Interviewer: At the heart of this site is a glutamate on a target helix, ringed by hydroxyl groups from the starting nanobody. The target is a winged helix-turn-helix transcriptional regulator from Nitrospirota.

Its sequence is: MTRQRNHDLEDQVYRLHADICQTLANSKRLKIINILREKEVSAAEILSILQVPKANLSQHMTVLRQKGIVVARREGNTVCYRLARPKILKAFDLMREVLFEVLEEQQRLLKEYGKKKK

The nanobody starts as: QVQLVESGGGLVQAGDSLRLSCAASGRTSSIGYVAWFRQAPGKEREFVAAISSVSGRTYYADSVRGRFTISKDNAKNTVNLRMNSLKSEDTAIYYCAAVLPDSIYGRRAEEGYAYWGQGTQVTVSS

How do they meet?

Designer: Every structure and outcome here is computed, with a model's assessment of the interface standing in for experiment. Numbering runs sequentially along each chain, without an antibody scheme.

That glutamate is Glu97, hydrogen-bonded by the binder's Tyr33 in CDR1 and Ser52, Ser55 and Tyr59 in CDR2. The binder's Arg57 and Arg108 form salt bridges with target Glu101 and Glu104, respectively, while CDR3 also reaches target Asn34, Asp93 and Arg96.

Interviewer: What does the first trial, S30N in the binder's CDR1, do?

Designer: The calculation is indifferent to it. Ser30 only grazes target Glu38, whereas the longer asparagine hydrogen-bonds to it, but binder Arg108 stops packing against target Glu104. The changes may offset each other. The starting design remains the baseline, the best so far.

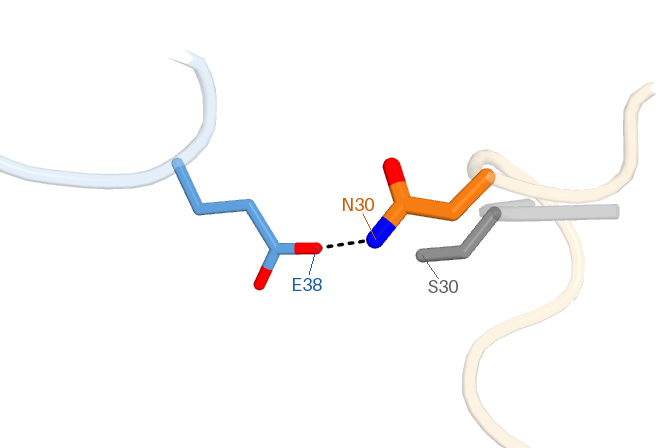
S30N beside target Glu38, with the old side chain in gray, the new one in orange and the target in blue. These views use one predicted model apiece and draw its polar contacts as dashes; the text goes by what most predictions agree on, which may be fewer bonds.

Interviewer: What about S52N and S55D in CDR2, with D102N in CDR3?

Designer: Together they are strongly disfavored by the calculation. Both serines hydrogen-bond to target Glu97, and Asp102 to target Asn34, but the variant cannot be placed reliably. An aspartate beside Glu97 could be repelled, though this trial cannot single out one substitution.

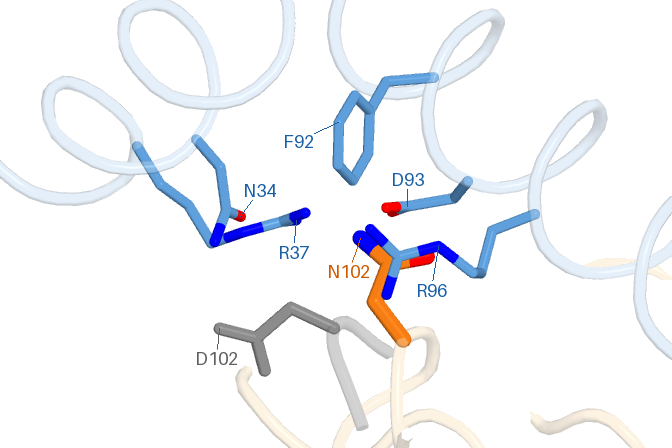
D102N laid onto the earlier pose, with target Asn34, Arg37 and Arg96.

Interviewer: And R107I in CDR3?

Designer: The calculation favors it, and it becomes the baseline. Arg107 merely brushes target Arg96, Glu97, Phe100 and Glu104. Isoleucine brings a backbone hydrogen bond to Glu104, although binder Tyr59 loses its packing on target Glu101. A compact, branched side chain may settle the loop better than a flexible arginine with no firm partner.

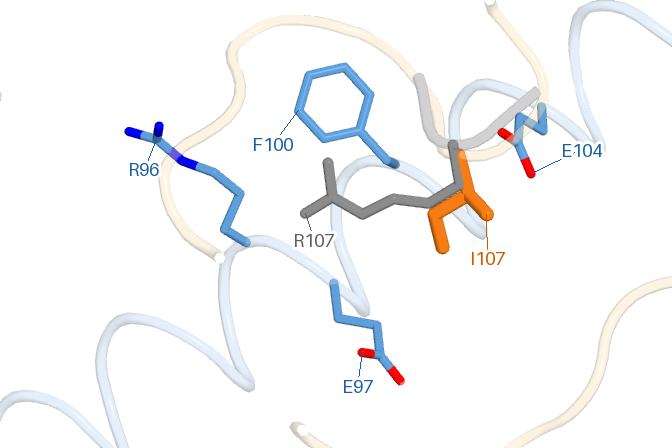
R107I with target Arg96, Glu97, Phe100 and Glu104.

Interviewer: With Ile107 in place, how does D102Y fare?

Designer: It is heavily disfavored. In the baseline, Asp102 packs against and hydrogen-bonds to target Asn34, and makes a backbone hydrogen bond with target Arg96. With tyrosine, no dependable pose emerges. Perhaps the loop, as it stands, cannot accommodate the ring.

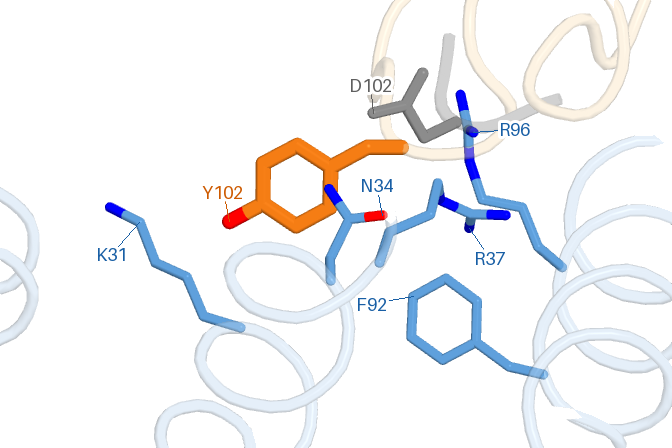
D102Y with target Asn34, Arg37, Phe92 and Arg96.

Interviewer: Suppose D102Y comes with S103G and A114E, all in CDR3?

Designer: That is neither favored nor disfavored, so the baseline stays. Tyr102 gives up the hydrogen bond to target Asn34 but lies against Asn34 and Arg37. Positions 102 and 103 keep their backbone bonds to target Arg96, and binder Tyr59 packs on target Glu101 again. Position 114 has no lasting contact either way. Glycine's flexibility might make room for the ring, but Glu114 could contribute indirectly.

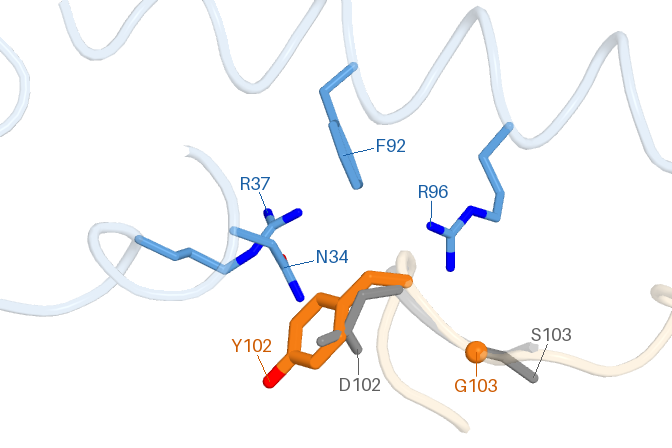
D102Y and S103G with target Asn34, Arg37, Phe92 and Arg96.

Interviewer: And D102Y and S103G with V54I in CDR2?

Designer: The calculation disfavors this set. Tyr102 again rests on target Asn34 and Arg37, but Gly103 loses the backbone bond to Arg96. Ile54 keeps valine's packing on target Asp93 and Leu94 while losing that on Glu97, and binder Arg57 no longer packs on Glu101. The extra bulk may nudge CDR2, though it is not tested alone.

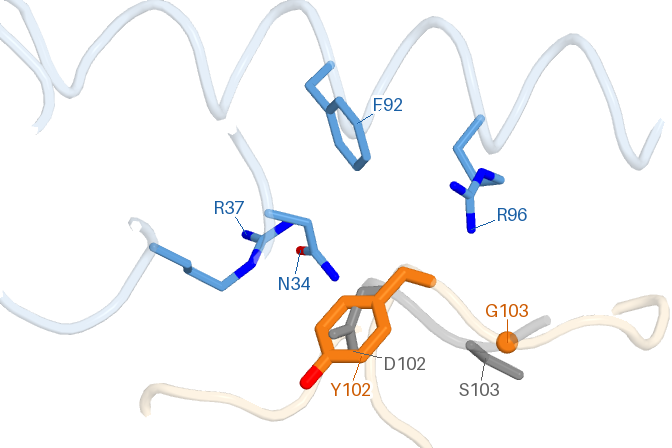
D102Y and S103G near target Asn34, Arg37 and Arg96.

Interviewer: What happens with S55Y in CDR2, plus Y105M and G106V in CDR3?

Designer: They are sharply disfavored, and the model finds no trustworthy arrangement. Ser55 hydrogen-bonds to target Glu97, while Tyr105 and Gly106 only skim target Phe100. Tyrosine may be too large for the serine's place, or valine may restrict a turn that glycine allows.

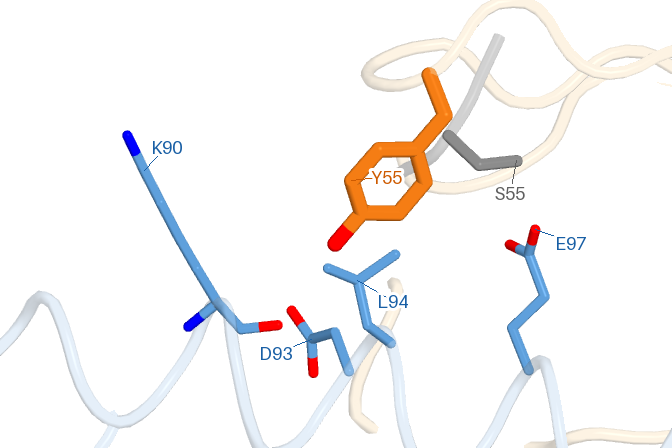
S55Y laid onto the earlier pose, with target Lys90, Asp93, Leu94 and Glu97.

Interviewer: How about S103G by itself?

Designer: It is disfavored by the calculation. The backbone bond to target Arg96 survives, and binder Ser30 gains a hydrogen bond to target Glu38, so the contacts do not explain the decline.

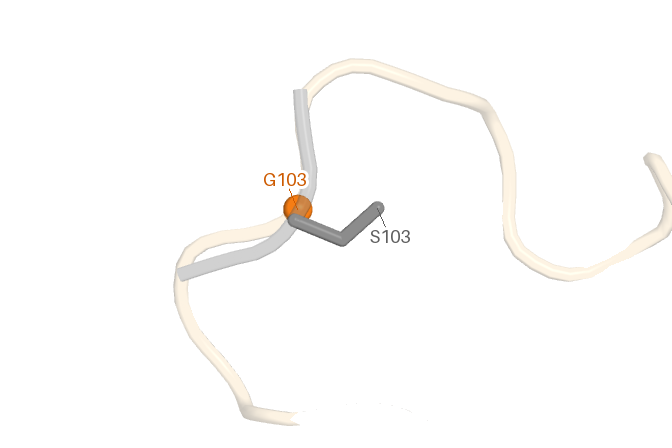
S103G, with no target residue close enough to be drawn.

Interviewer: And V99R, near the start of CDR3?

Designer: The calculation disfavors it by a wide margin. Val99 has no stable contact with the target, yet arginine leaves the pose uncertain. Valine may help support this version of the loop.

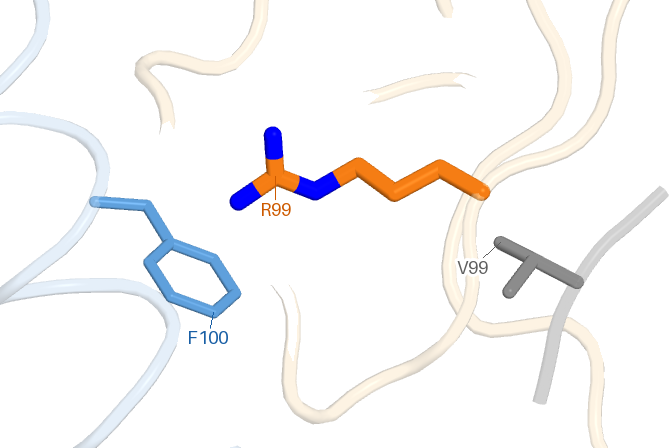
V99R with target Phe100.

Interviewer: What does R108H do in the same loop?

Designer: This too is strongly disfavored, with no reliable pose. Arg108 packs against target Glu104 and forms a salt bridge with it. Histidine is shorter and mostly uncharged, so it probably cannot replace that pairing.

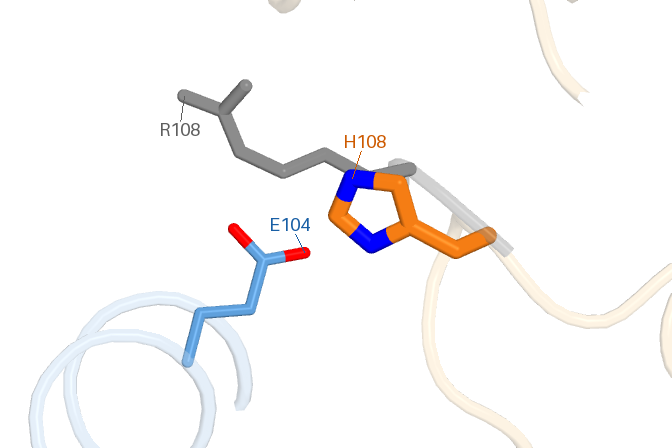
R108H with target Glu104.

Interviewer: How do D102Y and S103G fare alongside I104V?

Designer: The combination is heavily disfavored. The baseline's contacts from positions 102 and 103 to target Asn34 and Arg96 give way to an unresolved pose. Binder Ile104 only lightly touches target Arg96 and Phe100, so any role it has may lie in shaping CDR3.

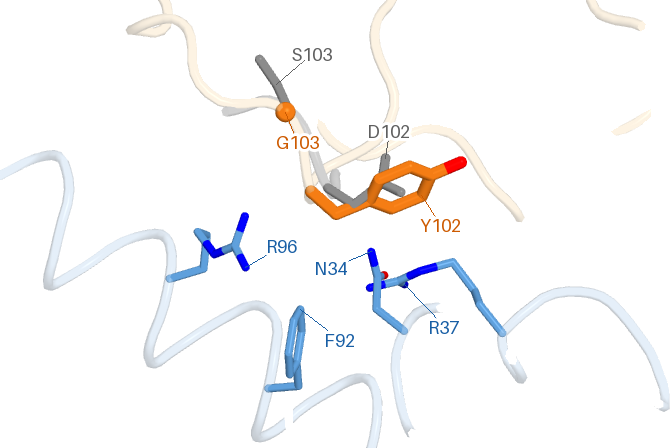
D102Y and S103G alongside target Asn34, Arg37, Phe92 and Arg96.

Interviewer: And D102Y and S103G alongside V99R?

Designer: This set is strongly favored by the calculation and becomes the baseline. Arg99 packs on target Phe100, where valine had no steady contact. Tyr102 trades aspartate's hydrogen bonds for packing on target Asn34 and Arg37, and Gly103 keeps the backbone bond to Arg96. Elsewhere, binder Ile107 now packs on Phe100, Arg108 adds a backbone bond to Glu104, and Tyr59 regains its packing on Glu101.

Arginine and aromatic rings often stack well, which may suit both ends of this arrangement. Each substitution is disfavored alone, so the gain appears cooperative, perhaps through a reshaped CDR3.

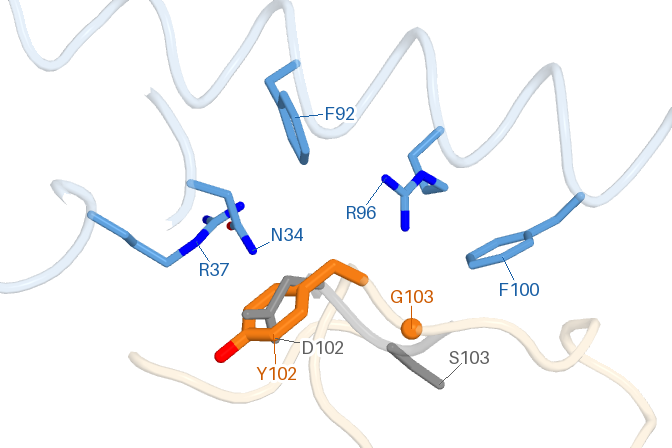
D102Y and S103G with target Asn34, Arg37, Phe92, Arg96 and Phe100.

Interviewer: On that baseline, what does P101W do in CDR3?

Designer: The calculation strongly disfavors it. Proline packs on target Asp93. Tryptophan hydrogen-bonds there and spreads across Arg96, Glu97 and Phe100, while other binder residues form new bonds to target Glu38 and Gln107. But binder Tyr33 loses its hydrogen bond to Glu97, Tyr59 its packing on Glu101, and Tyr102 its packing on Asn34. The large ring seems to gain contacts by displacing more useful ones.

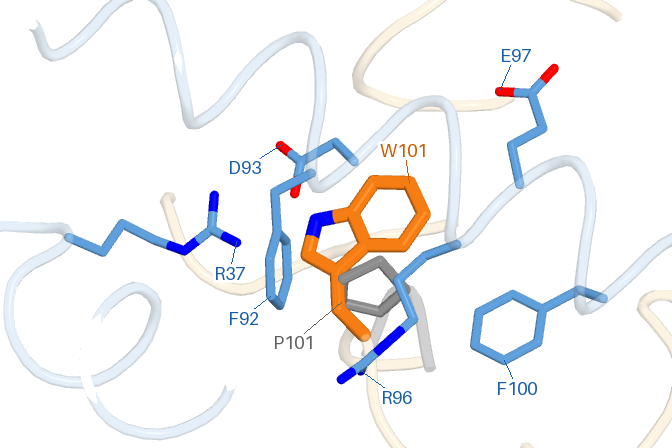
P101W, with the old binder laid onto the new pose, near target Asp93, Arg96, Glu97 and Phe100.

Interviewer: What about Y33R, V54I and G103D, one in each CDR?

Designer: They are disfavored by a large margin, leaving no credible pose. In the baseline, Tyr33 hydrogen-bonds to target Glu97 and packs on Phe100, Val54 rests on Asp93 and Leu94, and Gly103 bonds to Arg96. Arginine and aspartate offer complementary charges but may fit poorly, and their effects cannot be separated from isoleucine's.

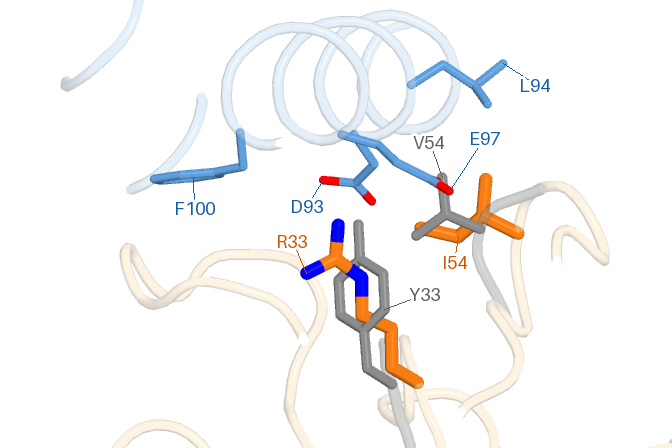
V54I and Y33R with target Asp93, Leu94, Glu97 and Phe100.

Interviewer: And S52Y and Y59R in CDR2, with A109P in CDR3?

Designer: Again the calculation strongly disfavors the set and cannot place it confidently. Ser52 and Tyr59 both hydrogen-bond to target Glu97, and Tyr59 also to Glu101, while Ala109 has no regular target contact. Disrupting that network is a plausible cause, but proline could also distort CDR3.

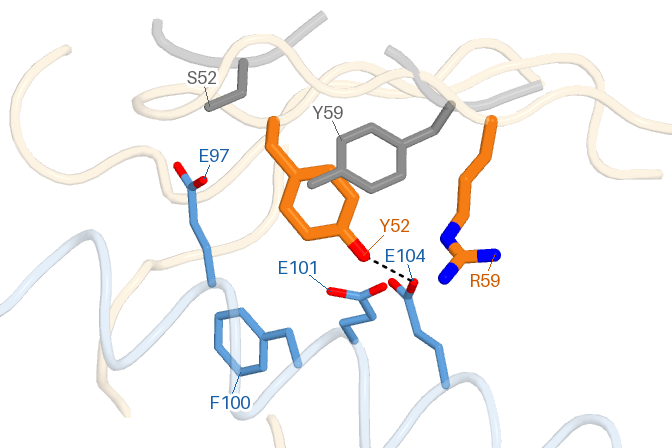
S52Y and Y59R with target Glu97, Phe100, Glu101 and Glu104.

Interviewer: Which design comes out best overall?

Designer: The one carrying V99R, D102Y, S103G and R107I. It is strongly favored over the start, and its predicted interface is moderately confident.

Its sequence is: QVQLVESGGGLVQAGDSLRLSCAASGRTSSIGYVAWFRQAPGKEREFVAAISSVSGRTYYADSVRGRFTISKDNAKNTVNLRMNSLKSEDTAIYYCAARLPYGIYGIRAEEGYAYWGQGTQVTVSS

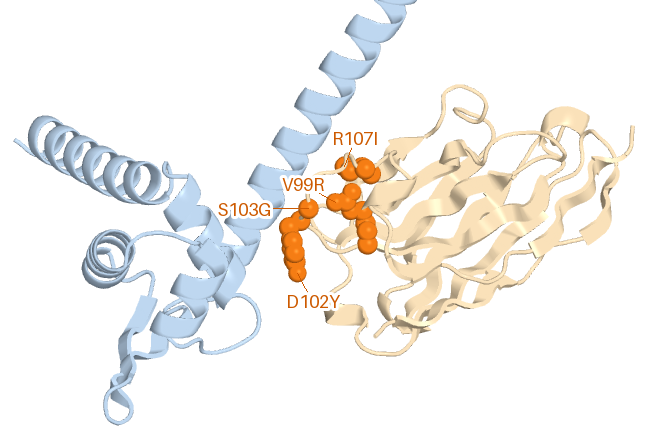
The final complex, with the target pale blue, the binder pale orange and the side chains that differ from the start as orange spheres.

Interviewer: So what does this target want from a binder?

Designer: The predictions favor hydroxyl groups around target Glu97, from binder Tyr33, Ser52, Ser55 and Tyr59, with arginines at 57 and 108 for target Glu101 and Glu104. Compact Val54 and Pro101 suit the surface around target Asp93. In CDR3, they favor Arg99 and Ile107 against target Phe100, Tyr102 against Asn34 and Arg37, and Gly103 bonding to Arg96, with positions 99, 102 and 103 changed together.

They argue against histidine at 108, tryptophan at 101 and, less decisively because those substitutions come in groups, bulkier or charged replacements around Glu97. Extra contacts appear to help only when the existing network stays largely intact.